Student: The target is an HTH asnC-type domain-containing protein, possibly just one domain of it, and the binder is a 94-residue minibinder.

Target sequence: MIDDLDRQIIDQLRVDGRRSFGEIGRSIGLSEASVRARFGRLQRQGVVQVVGMTDSVKLGEMEVHLAVRVHHMPVALVARELSRMPEVRYVASCVGPYDLIADVRCRDLGHLAELLTERVRRVNGVAHAEALTVLEVIKDSYLWAGFRELPAAPGERIIPP

Starting binder: GVKLLKETDDEIILEEDGVEVTHELDEATKEYAGMIKGELSVENYKKYGKIADEINKYLEKNGYDTKPLDAQMIIDDEEDPDEIYVFLRAKKRS

Computed backbone of the complex, before any changes:
Amino acid sequence: MIDDLDRQIIDQLRVDGRRSFGEIGRSIGLSEASVRARFGRLQRQGVVQVVGMTDSVKLGEMEVHLAVRVHHMPVALVARELSRMPEVRYVASCVGPYDLIADVRCRDLGHLAELLTERVRRVNGVAHAEALTVLEVIKDSYLWAGFRELPAAPGERIIPP
Amino acid sequence: GVKLLKETDDEIILEEDGVEVTHELDEATKEYAGMIKGELSVENYKKYGKIADEINKYLEKNGYDTKPLDAQMIIDDEEDPDEIYVFLRAKKRS
Repeated sequence: MIDDLDRQIIDQLRVDGRRSFGEIGRSIGLSEASVRARFGRLQRQGVVQVVGMTDSVKLGEMEVHLAVRVHHMPVALVARELSRMPEVRYVASCVGPYDLIADVRCRDLGHLAELLTERVRRVNGVAHAEALTVLEVIKDSYLWAGFRELPAAPGERIIPP
Repeated sequence: GVKLLKETDDEIILEEDGVEVTHELDEATKEYAGMIKGELSVENYKKYGKIADEINKYLEKNGYDTKPLDAQMIIDDEEDPDEIYVFLRAKKRS
């Protein structure tokens, strides 16, 4: 169960994941220990995670979006098989022309071809999969989801990451 | 080697090892776009990559600046073959 104080902690971390528990506590009226305890619970429950983000294309990695249709198998089982592949960073079920979408990281096109033909194709229930190689990331939702992307309100400061 | 099958002001068609590269030349932008389509496999990826490299060498000798190869790969059910599209891009030097 997530209460209002938990939501306030999450909101602070959305602005800057490096905010200390002391800073958060001063902002919302809780002790540092209380914030730490709440964050620990939220993290164990999988509600929040603080990580560093990278641009894989600028690191020389191949970023690929995989769109999958599933036939004759529960979508959740196919999703689980895809999620076990180390190259797969993200898997979600969706409503639309595809049942699953996934973000994949590969070294190069040869690696992608092997992953698709030797791993993805062998998953029971994959009826169709398209791999779309990212040429350039124009906008990333993780990069614009924060106060720095909004007009400043009077008296507020926009703090870059 | 690479065989020239057709060349006009707005089209060039090349072949290597019996594999035809579908081509388009945009005179307004001086850009060349080529494509190899085939069945997806590790063997065919290596074959088409080698063919694309030979085509790029030909293009470079004939006044084009080439870009790194790119590809689209599709897995389908048993009724349709898996597909790979290898894309060649180049721009003619002025």

What is the site like?

Tutor: It combines a helical face, including target L109, L112, A113, L116 and R121, with a strand running from A127 to T133. It offers hydrophobic side chains, several charges and backbone available for hydrogen bonds. Every structure here is modelled, and every verdict on binding is a prediction drawn from that model, not a measurement.

Student: Briefly, what do the binder swaps L69→R, I74→R and I75→H do to binding?

Tutor: They are predicted to impair it. They replace hydrophobic side chains in a loop and strand 6 with charged or polar ones. Neither the start nor this variant docks reliably, so contacts cannot explain the result. The start remains the working design.

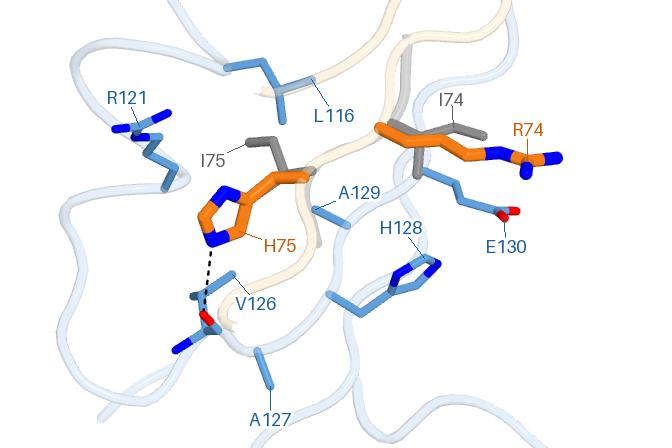
Binder swaps I74→R and I75→H, old side chains in gray and new in orange, with target residues including L116, R121 and E130 in blue. Dashes in these pictures mark polar contacts in a single prediction; the discussion ignores those that don't recur across predictions.

Student: Tell me whether the M73→L variant gains or loses affinity.

Tutor: It loses predicted affinity and is dropped. Leucine keeps this strand 6 position hydrophobic but is branched and shorter. With the placement uncertain, I cannot say whether that shape is the cause.

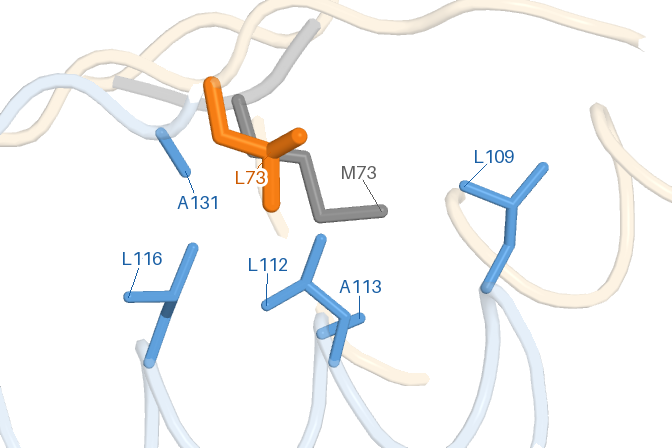
Binder M73→L with target L109, L112, A113, L116 and A131.

Student: Compare the Y45→R, I75→L variant with the working design: which binds more tightly?

Tutor: The working design does, by prediction, so it stays. The variant puts a charge in helix 1 and changes the branching of a strand 6 side chain, but there are no dependable contacts to interpret.

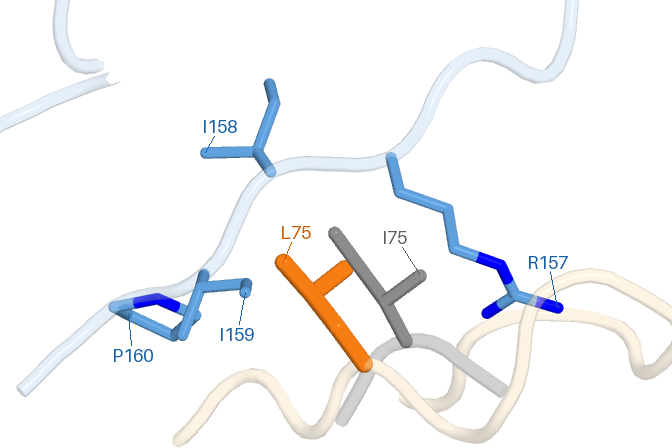
Binder I75→L, with the old binder laid onto the new pose, beside target R157, I158, I159 and P160.

Student: What about V42→P with F87→Y?

Tutor: Essentially no effect on binding is predicted, and neither swap is kept. Proline restricts the backbone in helix 1, and tyrosine adds a hydroxyl in strand 7. The docking remains unresolved.

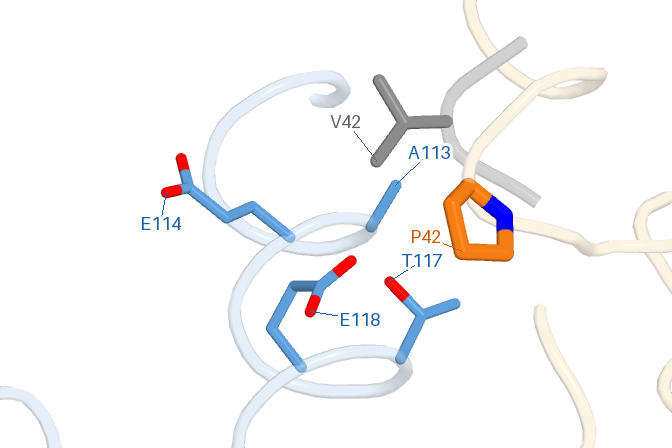
Binder V42→P with target A113, E114, T117 and E118.

Student: Does the A71→S, I75→N variant gain or lose affinity?

Tutor: It is computed to lose affinity, so the start stays. Both swaps make strand 6 more polar. Losing hydrophobic surface may matter, though no trustworthy pose backs that inference.

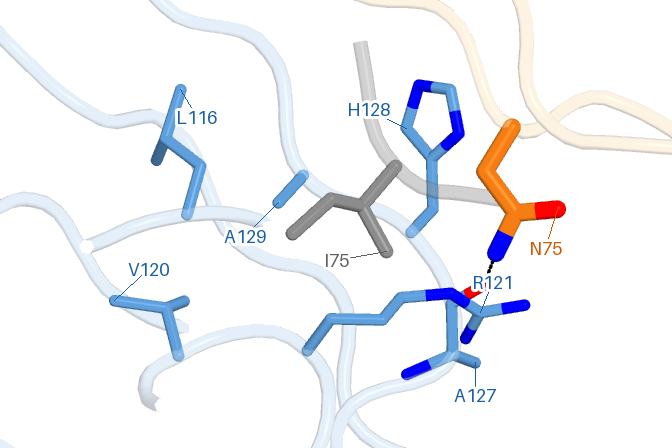
Binder I75→N with target residues including L116, V120, R121 and A129.

Student: Which binds more tightly, the M73→L, I75→M variant or the working design?

Tutor: The working design is expected to, and it is retained. Both strand positions stay hydrophobic, and the binder still has no settled placement. M73→L is unfavorable alone, so I cannot blame I75→M.

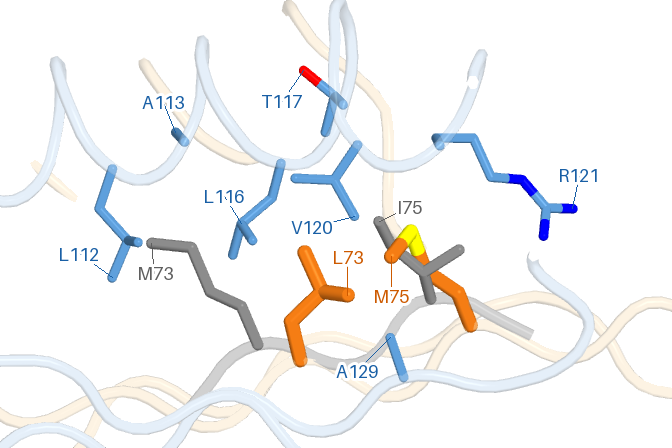
Binder M73→L and I75→M with target residues including L112, L116 and R121.

Student: How do S41→N, A71→N and M73→S affect binding?

Tutor: Predicted binding is about the same, and the swaps are set aside. One alters a loop and two make strand 6 more polar. A tie between two uncertainly docked designs says little about what these positions need.

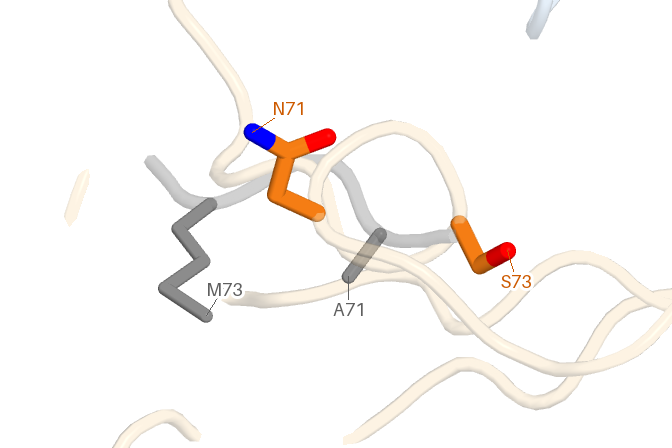
Binder A71→N and M73→S, with the old binder laid onto the new pose and no target residue near enough to draw.

Student: Does G49→Q gain or lose affinity?

Tutor: It gains a great deal of predicted affinity and becomes the working design. The binder now has a defined pose, with strand 6 paired against the target strand and helix 1 against the helical face. Yet Q49 makes no steady contact with the target, so its own contacts do not explain the gain. Glutamine favors a helix more than glycine does, and it may steady helix 1.

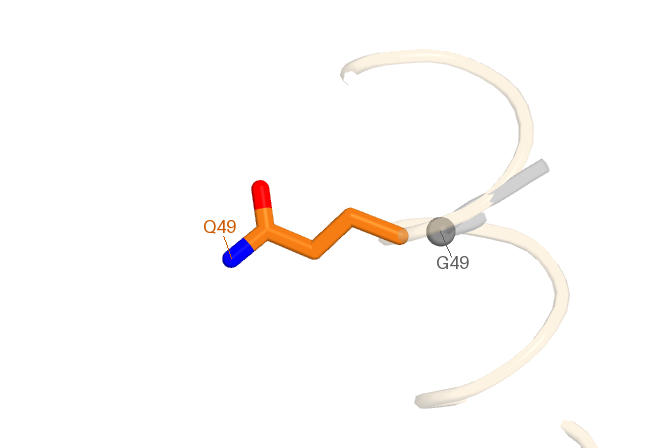
Binder G49→Q, with no target residue near enough to draw.

Student: Compare L40→M plus I74→G with the working design. Which binds more tightly?

Tutor: The working design, by a wide predicted margin, so both swaps are dropped. Its loop residue L40 rests against target T117, and its I74 lies against target E130. The variant loses the defined pose. Glycine removes a side chain and may loosen the pairing strand, but its effect cannot be separated from that of L40→M.

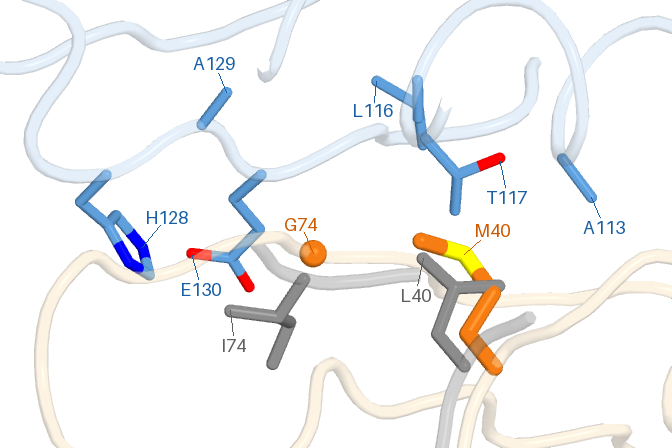
Binder L40→M and I74→G with target residues including A113, T117 and E130.

Student: Briefly, V42→P with M73→F?

Tutor: They severely impair modelled binding and are not kept. Binder V42 normally meets target E114. Binder M73 nestles among target L109, L112, A113 and L116 while its backbone hydrogen-bonds to that of A131. After the swaps, no reliable placement remains. A rigid ring may fit that patch less well than flexible methionine, and proline may also disturb the helix.

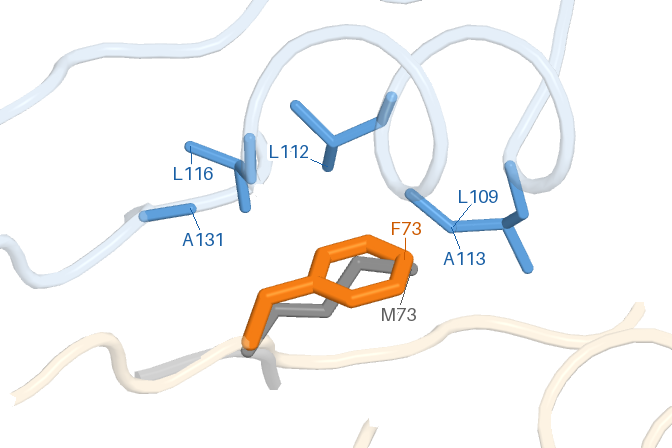
Binder M73→F, laid onto the earlier design's pose, with target L109, L112, A113, L116 and A131.

Student: Does the Q72→G, D82→E variant gain or lose affinity?

Tutor: It loses heavily in the prediction, leaving the working design unchanged. Binder Q72, in strand 6, hydrogen-bonds to target E130, and binder D82, in a loop, forms a salt bridge with target R121. The variant no longer docks convincingly. Glycine cannot supply a side-chain hydrogen bond, while glutamate keeps the charge but extends its reach. Either could contribute.

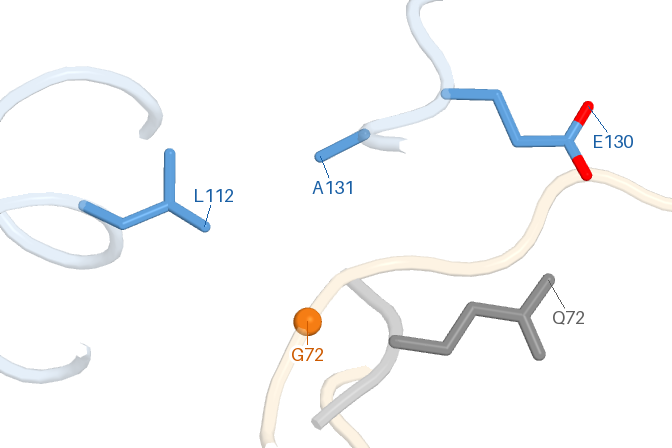
Binder Q72→G, laid onto the earlier design's pose, with target L112, E130 and A131.

Student: Which binds more tightly, the L14→V, Y45→A variant or the working design?

Tutor: The variant is predicted to bind far more tightly, and both swaps carry forward. Binder Y45 touches target L109, G110 and A113, whereas alanine keeps only L109. Its helix neighbors gain contacts, however: V42 reaches target A113, and Q49 now lies against target L109 and hydrogen-bonds to its backbone. The smaller side chain may let helix 1 seat more closely. Binder position 14, in strand 2, has no steady target contact either way, though an indirect contribution is possible.

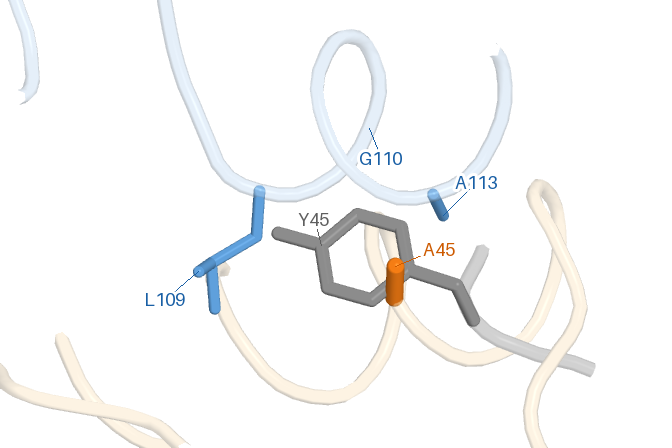
Binder Y45→A with target L109, G110 and A113.

Student: What do V42→I, L69→V and D70→S do to binding?

Tutor: They improve predicted binding and join the working design. Binder I42 keeps valine's contacts with target A113 and E114. Binder L69 only grazes target T133, while V69 also brushes M62 and L109. Binder D70 sits against target L135, whereas S70 just skims it and T133. Nearby, binder K67 gains a salt bridge with target E136. Removing the charge of D70 might favor that pairing, but no swap is tested alone.

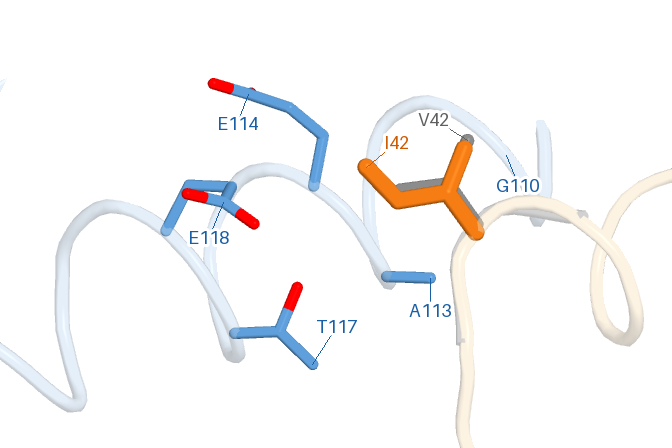
Binder V42→I with target residues including A113, E114 and T117.

Student: Tell me whether the A45→F, Q49→I, I75→G variant gains or loses affinity.

Tutor: Its computed affinity falls sharply, and it is discarded. In the working design, A45 and Q49 both meet target L109, while I75 contacts target L116, R121 and A129 and pairs with the A129 backbone. The variant has no dependable pose. Phenylalanine restores bulk, isoleucine cannot make glutamine's hydrogen bond, and glycine strips away a hydrophobic side chain, so all three are plausible causes.

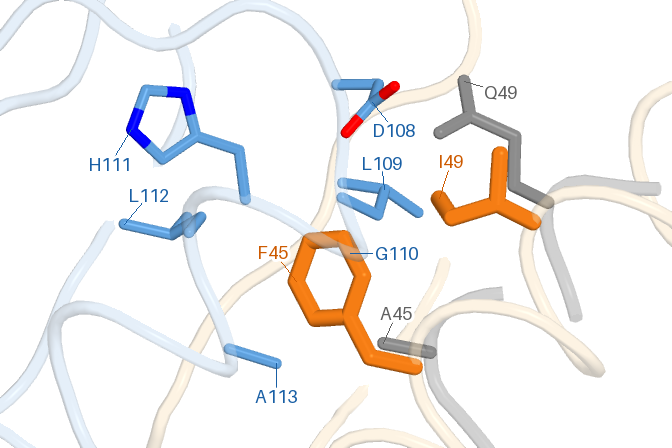
Binder A45→F and Q49→I, laid onto the earlier design's pose, with target residues including L109, G110 and A113.

Student: Compare the A45→M, A71→K, D77→L variant with the working design: which binds more tightly?

Tutor: The working design is predicted to, by a long way, and it stays. The swapped positions keep their contacts, including the hydrogen bonds from binder 71 to target T133 and from loop position 77 to target A127. Binder M45 even adds target L112 and A113, and L77 adds target R121. Elsewhere, binder Q49 loses its hydrogen bond to target L109, and binder L40 and K67 lose contact with target A113 and L135, respectively. The larger side chains may shift the binder enough to outweigh their local gains.

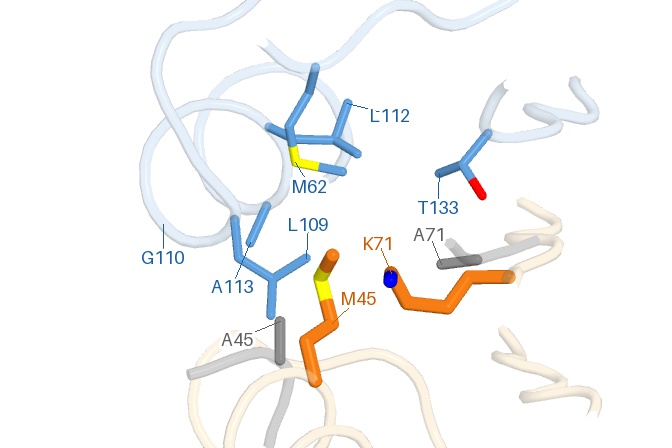
Binder A45→M and A71→K with target residues including L109, L112, A113 and T133.

Student: Which design comes out best overall?

Tutor: The one carrying L14→V, V42→I, Y45→A, G49→Q, L69→V and D70→S. It is predicted to bind far better than the start, with a confidently modelled interface.

Final binder: GVKLLKETDDEIIVEEDGVEVTHELDEATKEYAGMIKGELSIENAKKYQKIADEINKYLEKNGYDTKPVSAQMIIDDEEDPDEIYVFLRAKKRS

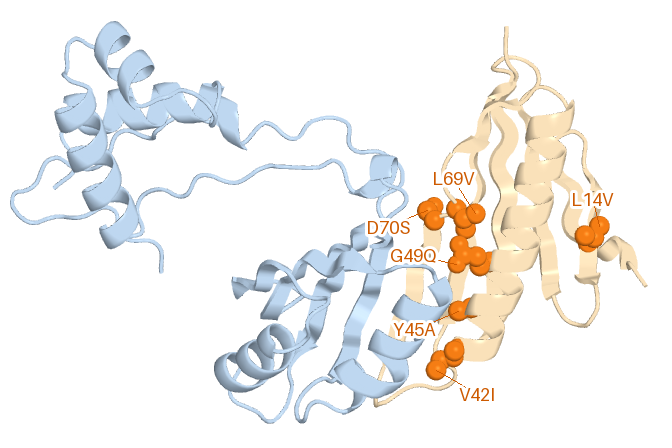
The final complex, with the target in pale blue, the binder in pale orange and side chains that differ from the start as orange spheres.

Student: So what does this target want from a binder?

Tutor: The predictions favor backbone pairing along the target strand, with binder A71, M73, I75 and D77 bonded to target T133, A131, A129 and A127, respectively. Hydrophobic side chains, methionine at binder 73 and isoleucine at 75, cover the patch around target L112 and L116. Polar contacts flank them: binder Q72 and D76 hydrogen-bond to target E130 and H128, and binder K67 and D82 form salt bridges with target E136 and R121.

Against the helical face, the predictions favor hydrophobic residues at binder 40 and 42, a small alanine at 45 and glutamine at 49. They disfavor glycine at 49 and leucine at 73, each tested alone. Combined swaps also caution against glycine in strand 6, replacing I75 and adding bulk at 45, even where the larger side chain touches more of the target.